# Shaping a minibinder against a Nudix hydrolase domain

The target is a Nudix hydrolase domain-containing protein, and the sequence here may cover just one domain of it. The binder is a 75-residue miniprotein.

Target sequence: MNPPARDLAQYIANRSHIVVKAAVRAENEQGELLLIQHAEHGHWRIPAGQMRPGEAIEDTAHRELWEETGWTTDHMTLEGLHSGPNLRHLHASGDEEYFVIAMFRAHIVQDSLVESRVNSEAGLKFFDLKSLPRLNDLSRLLLRYSEIE

Starting binder: MRIREFLKLAREELKGVKGPTPEEAKEALKEAFRIYREILEKGLSEEEAERKLRELAEKLKAMVAAVKAERAAAQ

Structure prediction before any mutation:
């Protein structure tokens, strides 16, 4: 007896995948950076998410910003495209994801359409760039790439 | 009509509204993103997506006009 479905799943689980994501460097009028914390004491991160089939990457950026933070803006521009061996995620299954990340810059202002969400336990705050909290690895790398270096 | 076009239209319509943002306008924004997500999940055609968002845009315009008239009368 050979459970082919189990063998196939292990074969697939050892594959590397390329995943396209949008990430948003969102700053308010004071130049403070919008960050998300999903769990108390967890690392903070910029809004980001995977492009879905049939979606333009610019629309991914708007959707992820809205879904994760409640902010929208019409002042969003593509800043750059980042990839490489350090932009990756290793799943517990052994699968590896390597990211191609479209980094967007957003200037967000309080206006008639924007309703800032009341923070929950997950946390949603603007931070002074000189006093950033502990970031997850991906956000730290992406923000470094956006600097002139 | 794509989601980015809806957002731009909504902001233009609301520029002339004095006082707090109407709750109905905030609900229209939520509905626009709900329609957009439905398009992604159900694979609705570009024509259906355009129609739904355009209908929502026309509803928003009518609502904004009504709010403007109501607030002008109340002063």

The site combines the target's helical residues E58, D59, H62, R63, W66 and E67 with loop residues R52 to A56, T72 to D74, D111 to L113 and E115. All the structures and binding outcomes here come from computed predictions, not measurements.

Each variant is compared with the baseline, the best design up to that point. Residues mentioned with numbers up to 40 are the binder's, and higher numbers are the target's.

## Helix 1 and the target's loops

Q: What does R11H do in helix 1 of the starting binder?

A: Predicted binding is weaker. R11 hydrogen-bonds to target T72, including its backbone, packs against D74 and L113, and forms a salt bridge with D111. Histidine is shorter and mostly neutral, so it may struggle to replace those contacts in this setting. The variant cannot be placed reliably on the target.

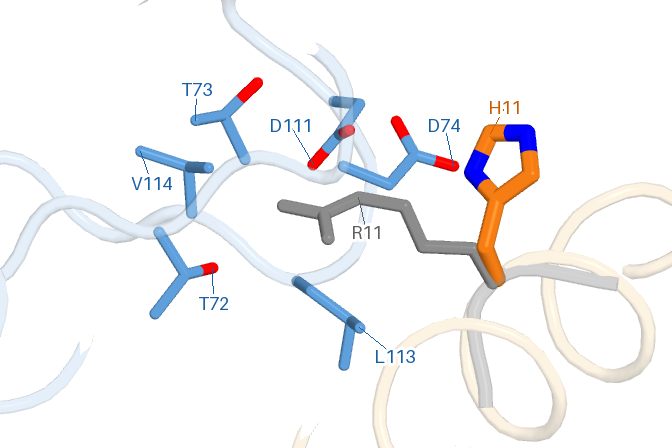
R11H overlaid on the earlier pose near T72, D74 and D111, with the old side chain gray, the new one orange and target residues blue. Throughout, dashed lines are the polar contacts of just the one model drawn; the discussion ignores those that don't recur across predictions.

Q: And R11S, at the same position?

A: Predicted affinity falls sharply, and the binding geometry is uncertain. Serine can hydrogen-bond, but it is probably too small to span the gap to the target's loops. The starting design remains the baseline.

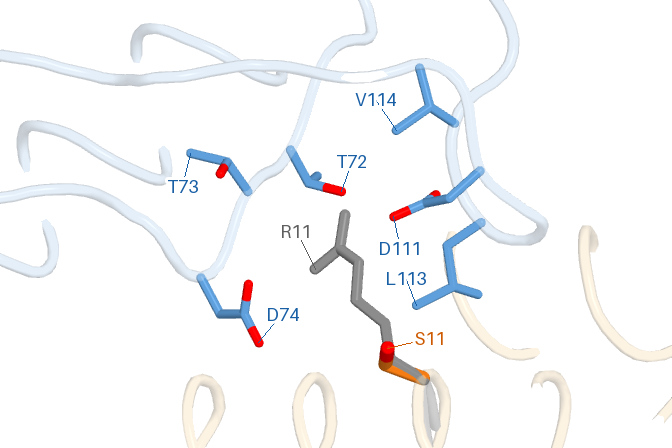
R11S overlaid on the earlier pose, with target T72, D74, D111 and L113.

## Helix 2 and the surface around R63

Q: How do R37N and L40Q fare together in helix 2?

A: The pair comes out behind in the prediction. R37 forms a salt bridge with target E67 but sits near the like charges of R52 and R63, while L40 packs against E55. Two neutral amides remove the charge and the greasy surface at once. Without a dependable model of the complex, neither change can be singled out.

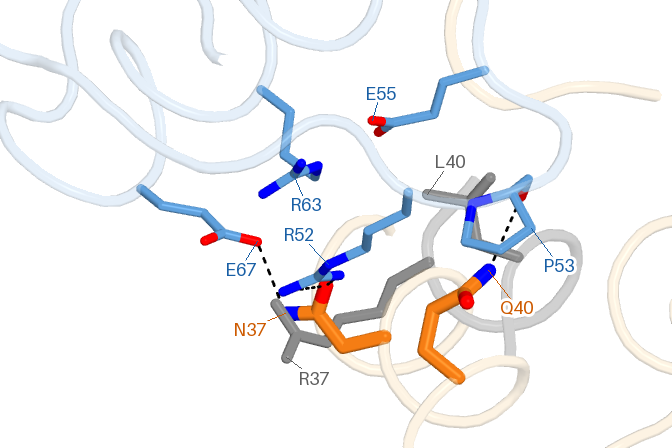
R37N and L40Q beside target R52, E55, R63 and E67.

Q: What happens with F33M, also in helix 2?

A: This variant is predicted to bind much more weakly, with no settled pose. F33 lies against target W66 and T72. Methionine is hydrophobic too, but its flexible chain presumably makes a poor substitute for a flat ring beside tryptophan.

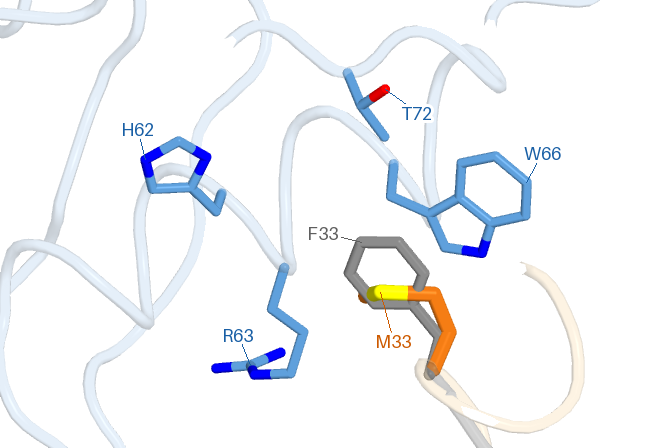
F33M overlaid on the earlier pose, with target H62, R63, W66 and T72.

Q: One turn along, what about Y36H?

A: Predicted binding is much stronger, and this becomes the baseline. Y36 hydrogen-bonds to target E55 and packs against E55, D59 and R63. H36 keeps the hydrogen bond and the packing on D59 and R63, while F33 now reaches R63 too. The smaller ring may let helix 2 settle better. The contacts don't fully explain the gain, since L7 leaves T72, L14 leaves L113 and R11 loses its bridge to D111.

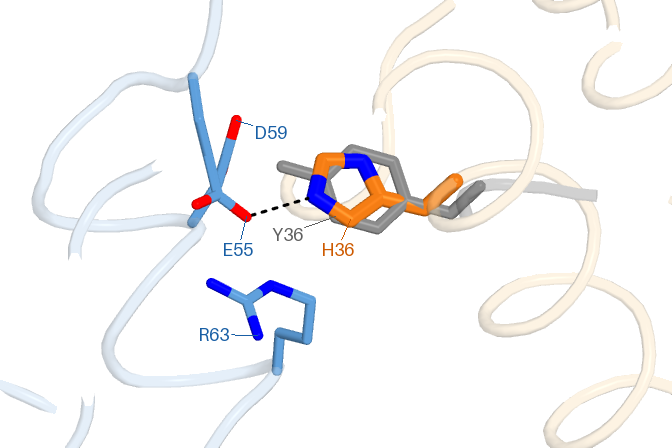
Y36H beside target E55, D59 and R63.

## Along the two helices

Q: How does K8Q in helix 1 compare with the new baseline?

A: It underperforms badly in silico and yields no trustworthy pose. K8 only grazes target D74, so direct contact explains little. Its positive charge may help at a distance, near an acidic patch.

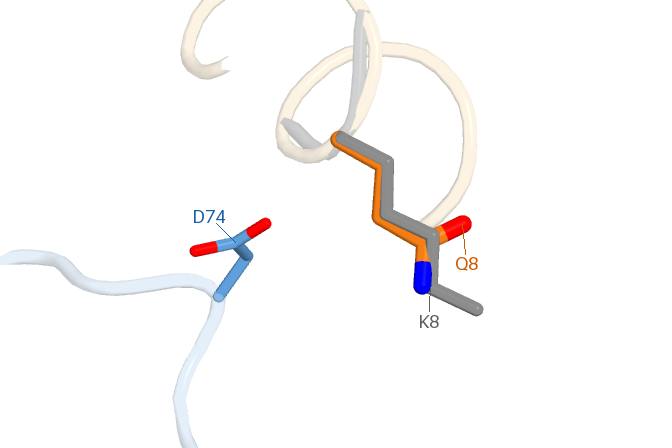
K8Q overlaid on the earlier pose, next to target D74.

Q: What comes of combining L29A and R37K in helix 2?

A: Predicted affinity drops steeply. In this baseline L29 only brushes target T72, and R37 still pairs with E67 near R52 and R63. Alanine removes hydrophobic bulk that may support the binder's fold, and lysine keeps a positive charge near the target's arginines. The complex is too uncertain to divide the blame.

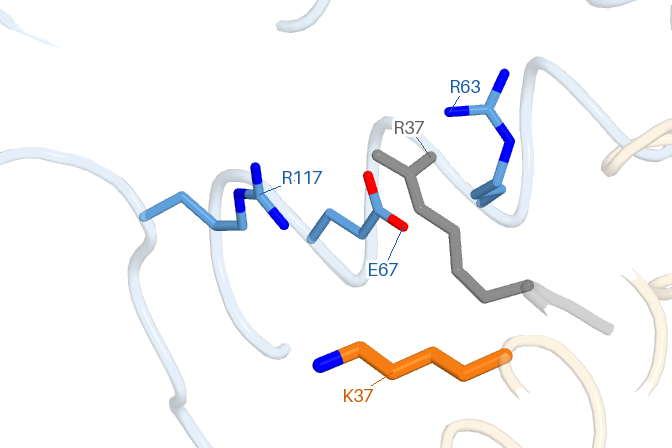
R37K overlaid on the earlier pose, with target R63, E67 and R117.

Q: Near the start of helix 1, what does I3T do?

A: It comes out far behind in the prediction, without a reliable placement. I3 packs against target D59. Threonine is smaller, more polar and less inclined to form a helix, any of which could unsettle this end of the binder.

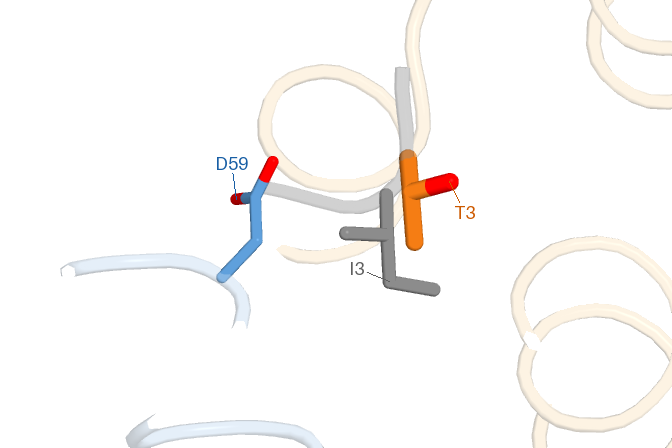
I3T overlaid on the earlier pose, next to target D59.

Q: What about R4S in helix 1 together with R37E in helix 2?

A: Predicted affinity rises, and both changes join the baseline. R4 packs against target E58, D59 and H62 and forms a salt bridge with D59. S4 instead hydrogen-bonds to D59, with a backbone hydrogen bond as well, suggesting a close approach.

E37 swaps the bridge to target E67 for one to R52, and now has E67 as its like-charged neighbour. An acid plausibly suits a spot flanked by arginines, but neither change is tested alone. Elsewhere, R11 loses a salt bridge with D74, and L40 loses contact with R63.

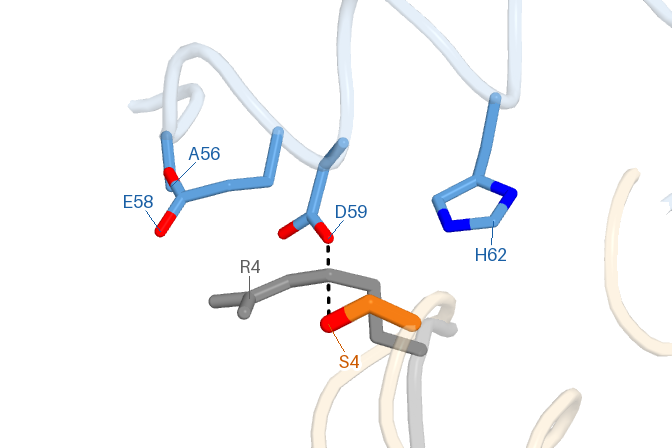
R4S beside target A56, E58, D59 and H62.

Q: On this baseline, how does R11T perform?

A: Predicted binding is much weaker. T11 packs against target D74 just as R11 does here, and the visible loss is elsewhere, between H36 and D59. That hardly accounts for the size of the drop, though threonine, like serine, may be too short for this position.

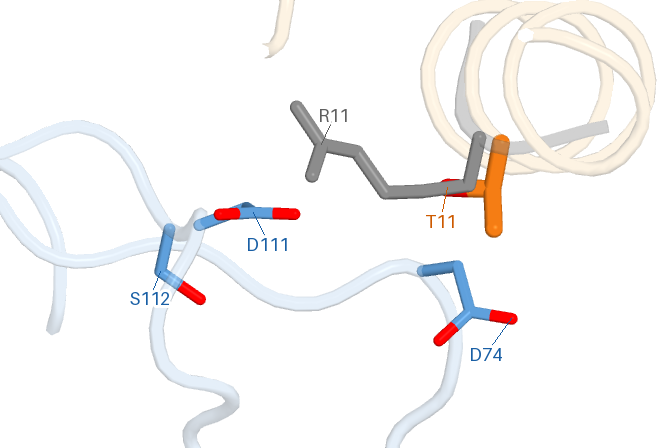
R11T beside target D74, D111 and S112.

Q: What does F33V do to the middle of helix 2?

A: The variant falls well behind in the prediction, and its pose is unresolved. F33 by now packs against target H62, R63, W66 and T72. Valine is unlikely to cover so broad a patch. Together with the methionine result, this suggests that hydrophobicity alone is not enough.

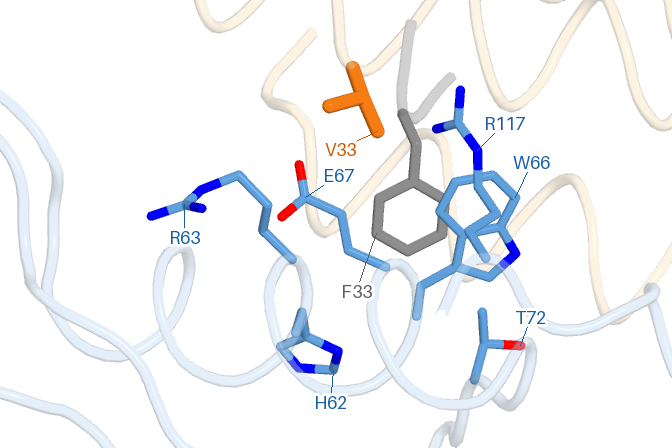
F33V among target H62, R63, W66 and T72.

Q: Farther along helix 2, what happens with I39Y?

A: It outperforms the baseline in silico and is carried forward. I39 has no consistent contact with the target, whereas Y39 packs against G54 and hydrogen-bonds to its backbone. Glycine leaves the main chain exposed, which probably suits a long ring with a polar tip. H36 gives up its packing on D59.

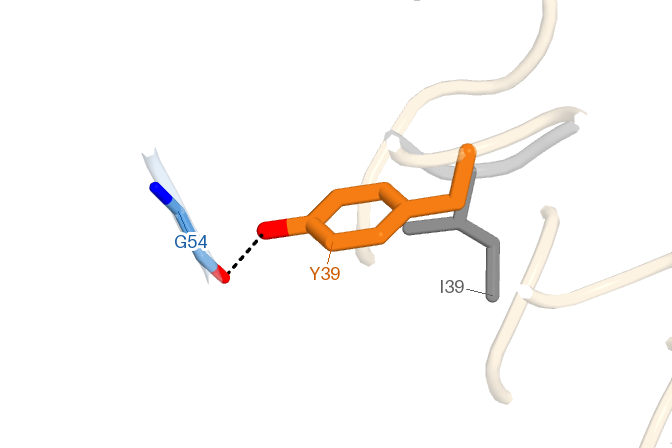
I39Y next to target G54.

## Helix 1 against E58, D59 and H62

Q: How does S4K fare?

A: It is predicted to bind far more weakly, with no convincing pose. S4 packs against target E58 and hydrogen-bonds to D59. Lysine looks like a natural partner for these acids, but its length may disrupt the close fit that serine allows.

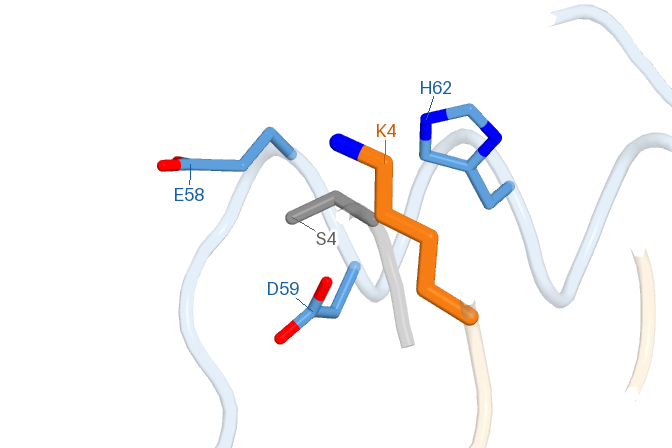
S4K beside target E58, D59 and H62.

Q: One turn along, what is the effect of L7W?

A: Predicted affinity falls a long way. L7 rests against target H62, while W7 packs on T72 instead, and H36 loses contact with R63. The large indole may not fit leucine's space, shifting how both helices sit.

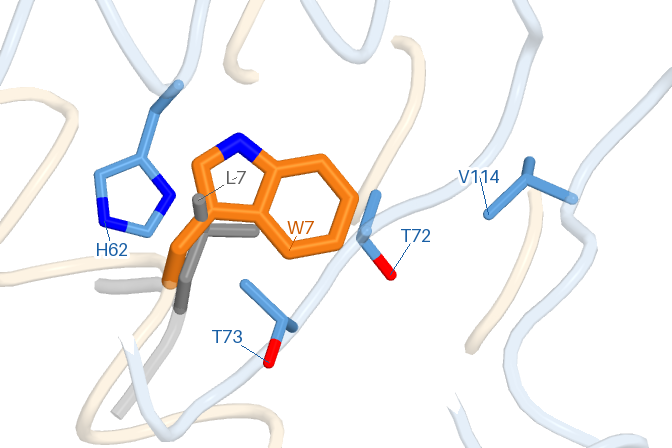
L7W among target H62, T72, T73 and V114.

Q: What about S4H in helix 1 with K30L in helix 2?

A: The pair underperforms in silico. H4 keeps the packing on target E58 and a hydrogen bond to D59, and adds packing on H62, but the backbone hydrogen bond disappears. K30 touches W66, V114 and E115, whereas L30 retains only W66.

Elsewhere, R2 gains a salt bridge with E58, L7 reaches T72 and R11 reaches T73, while L29 leaves V114 and H36 leaves R63. Either change could be responsible for the decline.

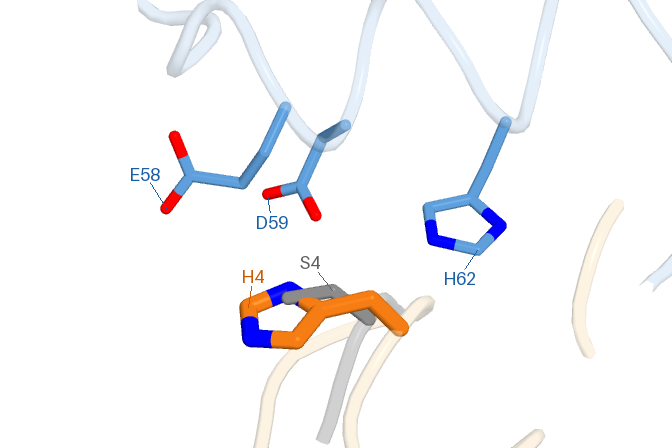
S4H beside target E58, D59 and H62.

## The flanks of the site and the W66 patch

Q: What does L40Y do in helix 2?

A: Predicted binding is weaker. L40 packs against target R52, E55 and R63. Y40 keeps the arginine contacts and hydrogen-bonds to E67, but loses E55. Binder E37 also loses its salt bridge to R52, along with its proximity to E67. The new hydrogen bond apparently does not pay for disturbing this charged cluster.

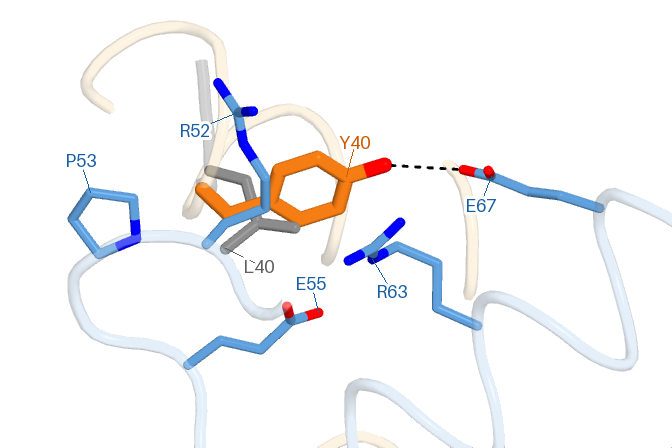
L40Y among target R52, E55, R63 and E67.

Q: How does R11H fare on the present baseline?

A: It is predicted to bind more tightly and becomes the baseline. Here R11 packs against target D74 and forms a salt bridge with D111. H11 gives up that bridge but hydrogen-bonds to T72 and nestles against T72, T73, D74 and S112. L7 gains contact with T72 as well.

The same change lowers predicted affinity in the starting design, where arginine already hydrogen-bonds to T72. The intervening changes may have repositioned helix 1 so that a compact ring fits.

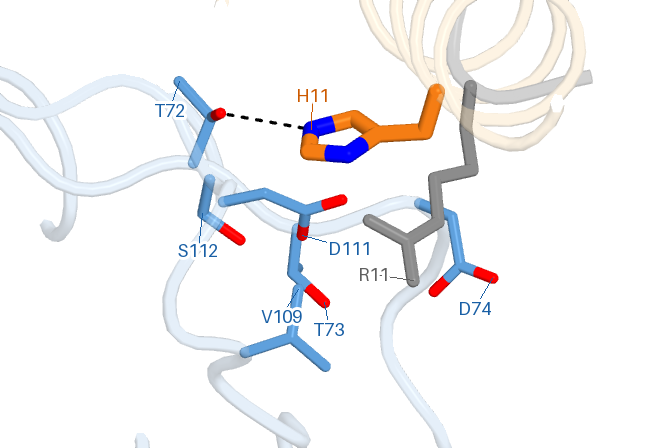
R11H among target T72, T73, D74, D111 and S112.

Q: What follows from H11R combined with F33P?

A: Predicted binding is far weaker, so neither change is kept. R11 regains the bridge to target D111 and packs on T72 to D74, but lacks histidine's hydrogen bond to T72 and contact with S112. P33 only skims W66 and E67, in place of phenylalanine's broad packing. R2 and S4 gain packing on D59, and S4 on H62, while T21 loses its hydrogen bond to the D111 backbone.

Proline probably also distorts helix 2, but the reversal at position 11 is unfavourable by itself in the prediction, so both likely contribute.

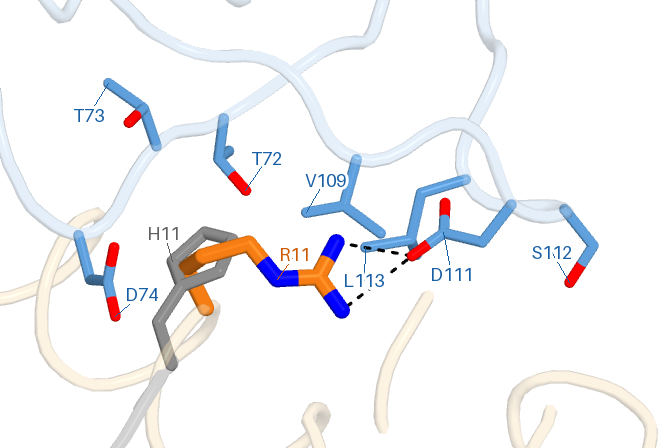
H11R among target T72, T73, D74, D111 and S112.

## The whole interface

The best design carries R4S, R11H, Y36H, R37E and I39Y. Its predicted binding is much stronger than the starting design's, and its interface is modelled with confidence.

Final binder: MRISEFLKLAHEELKGVKGPTPEEAKEALKEAFRIHEEYLEKGLSEEEAERKLRELAEKLKAMVAAVKAERAAAQ

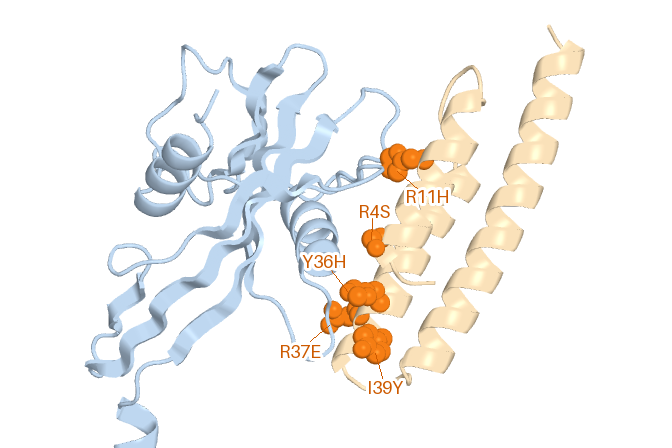
The final complex, with the target pale blue, the binder pale orange and side chains that differ from the start as orange spheres.

## What this target wants

On helix 2, the predictions favor phenylalanine at 33, spread over target H62, R63, W66 and T72. Around it they favor histidine at 36 for hydrogen bonding to E55, tyrosine at 39 for the G54 backbone, and leucine at 40 against R52, E55 and R63. Glutamate at 37 pairs with R52, and lysine at 30 lies on W66, though neither position is tested alone.

On helix 1, they favor isoleucine at 3 and a small polar residue at 4 against target D59, leucine at 7 between H62 and T72, and lysine at 8. Histidine at 11 suits the T72 to D74 loop, but is favored only with the other changes in place.

The predictions argue against methionine, valine or proline at 33, serine or threonine at 11, threonine at 3, glutamine at 8, lysine at 4 and bulky aromatics at 7 or 40. Although the site is rich in acids, the favored design sheds three arginines, which suggests that close fit and well-placed hydrogen bonds count for more here than overall positive charge.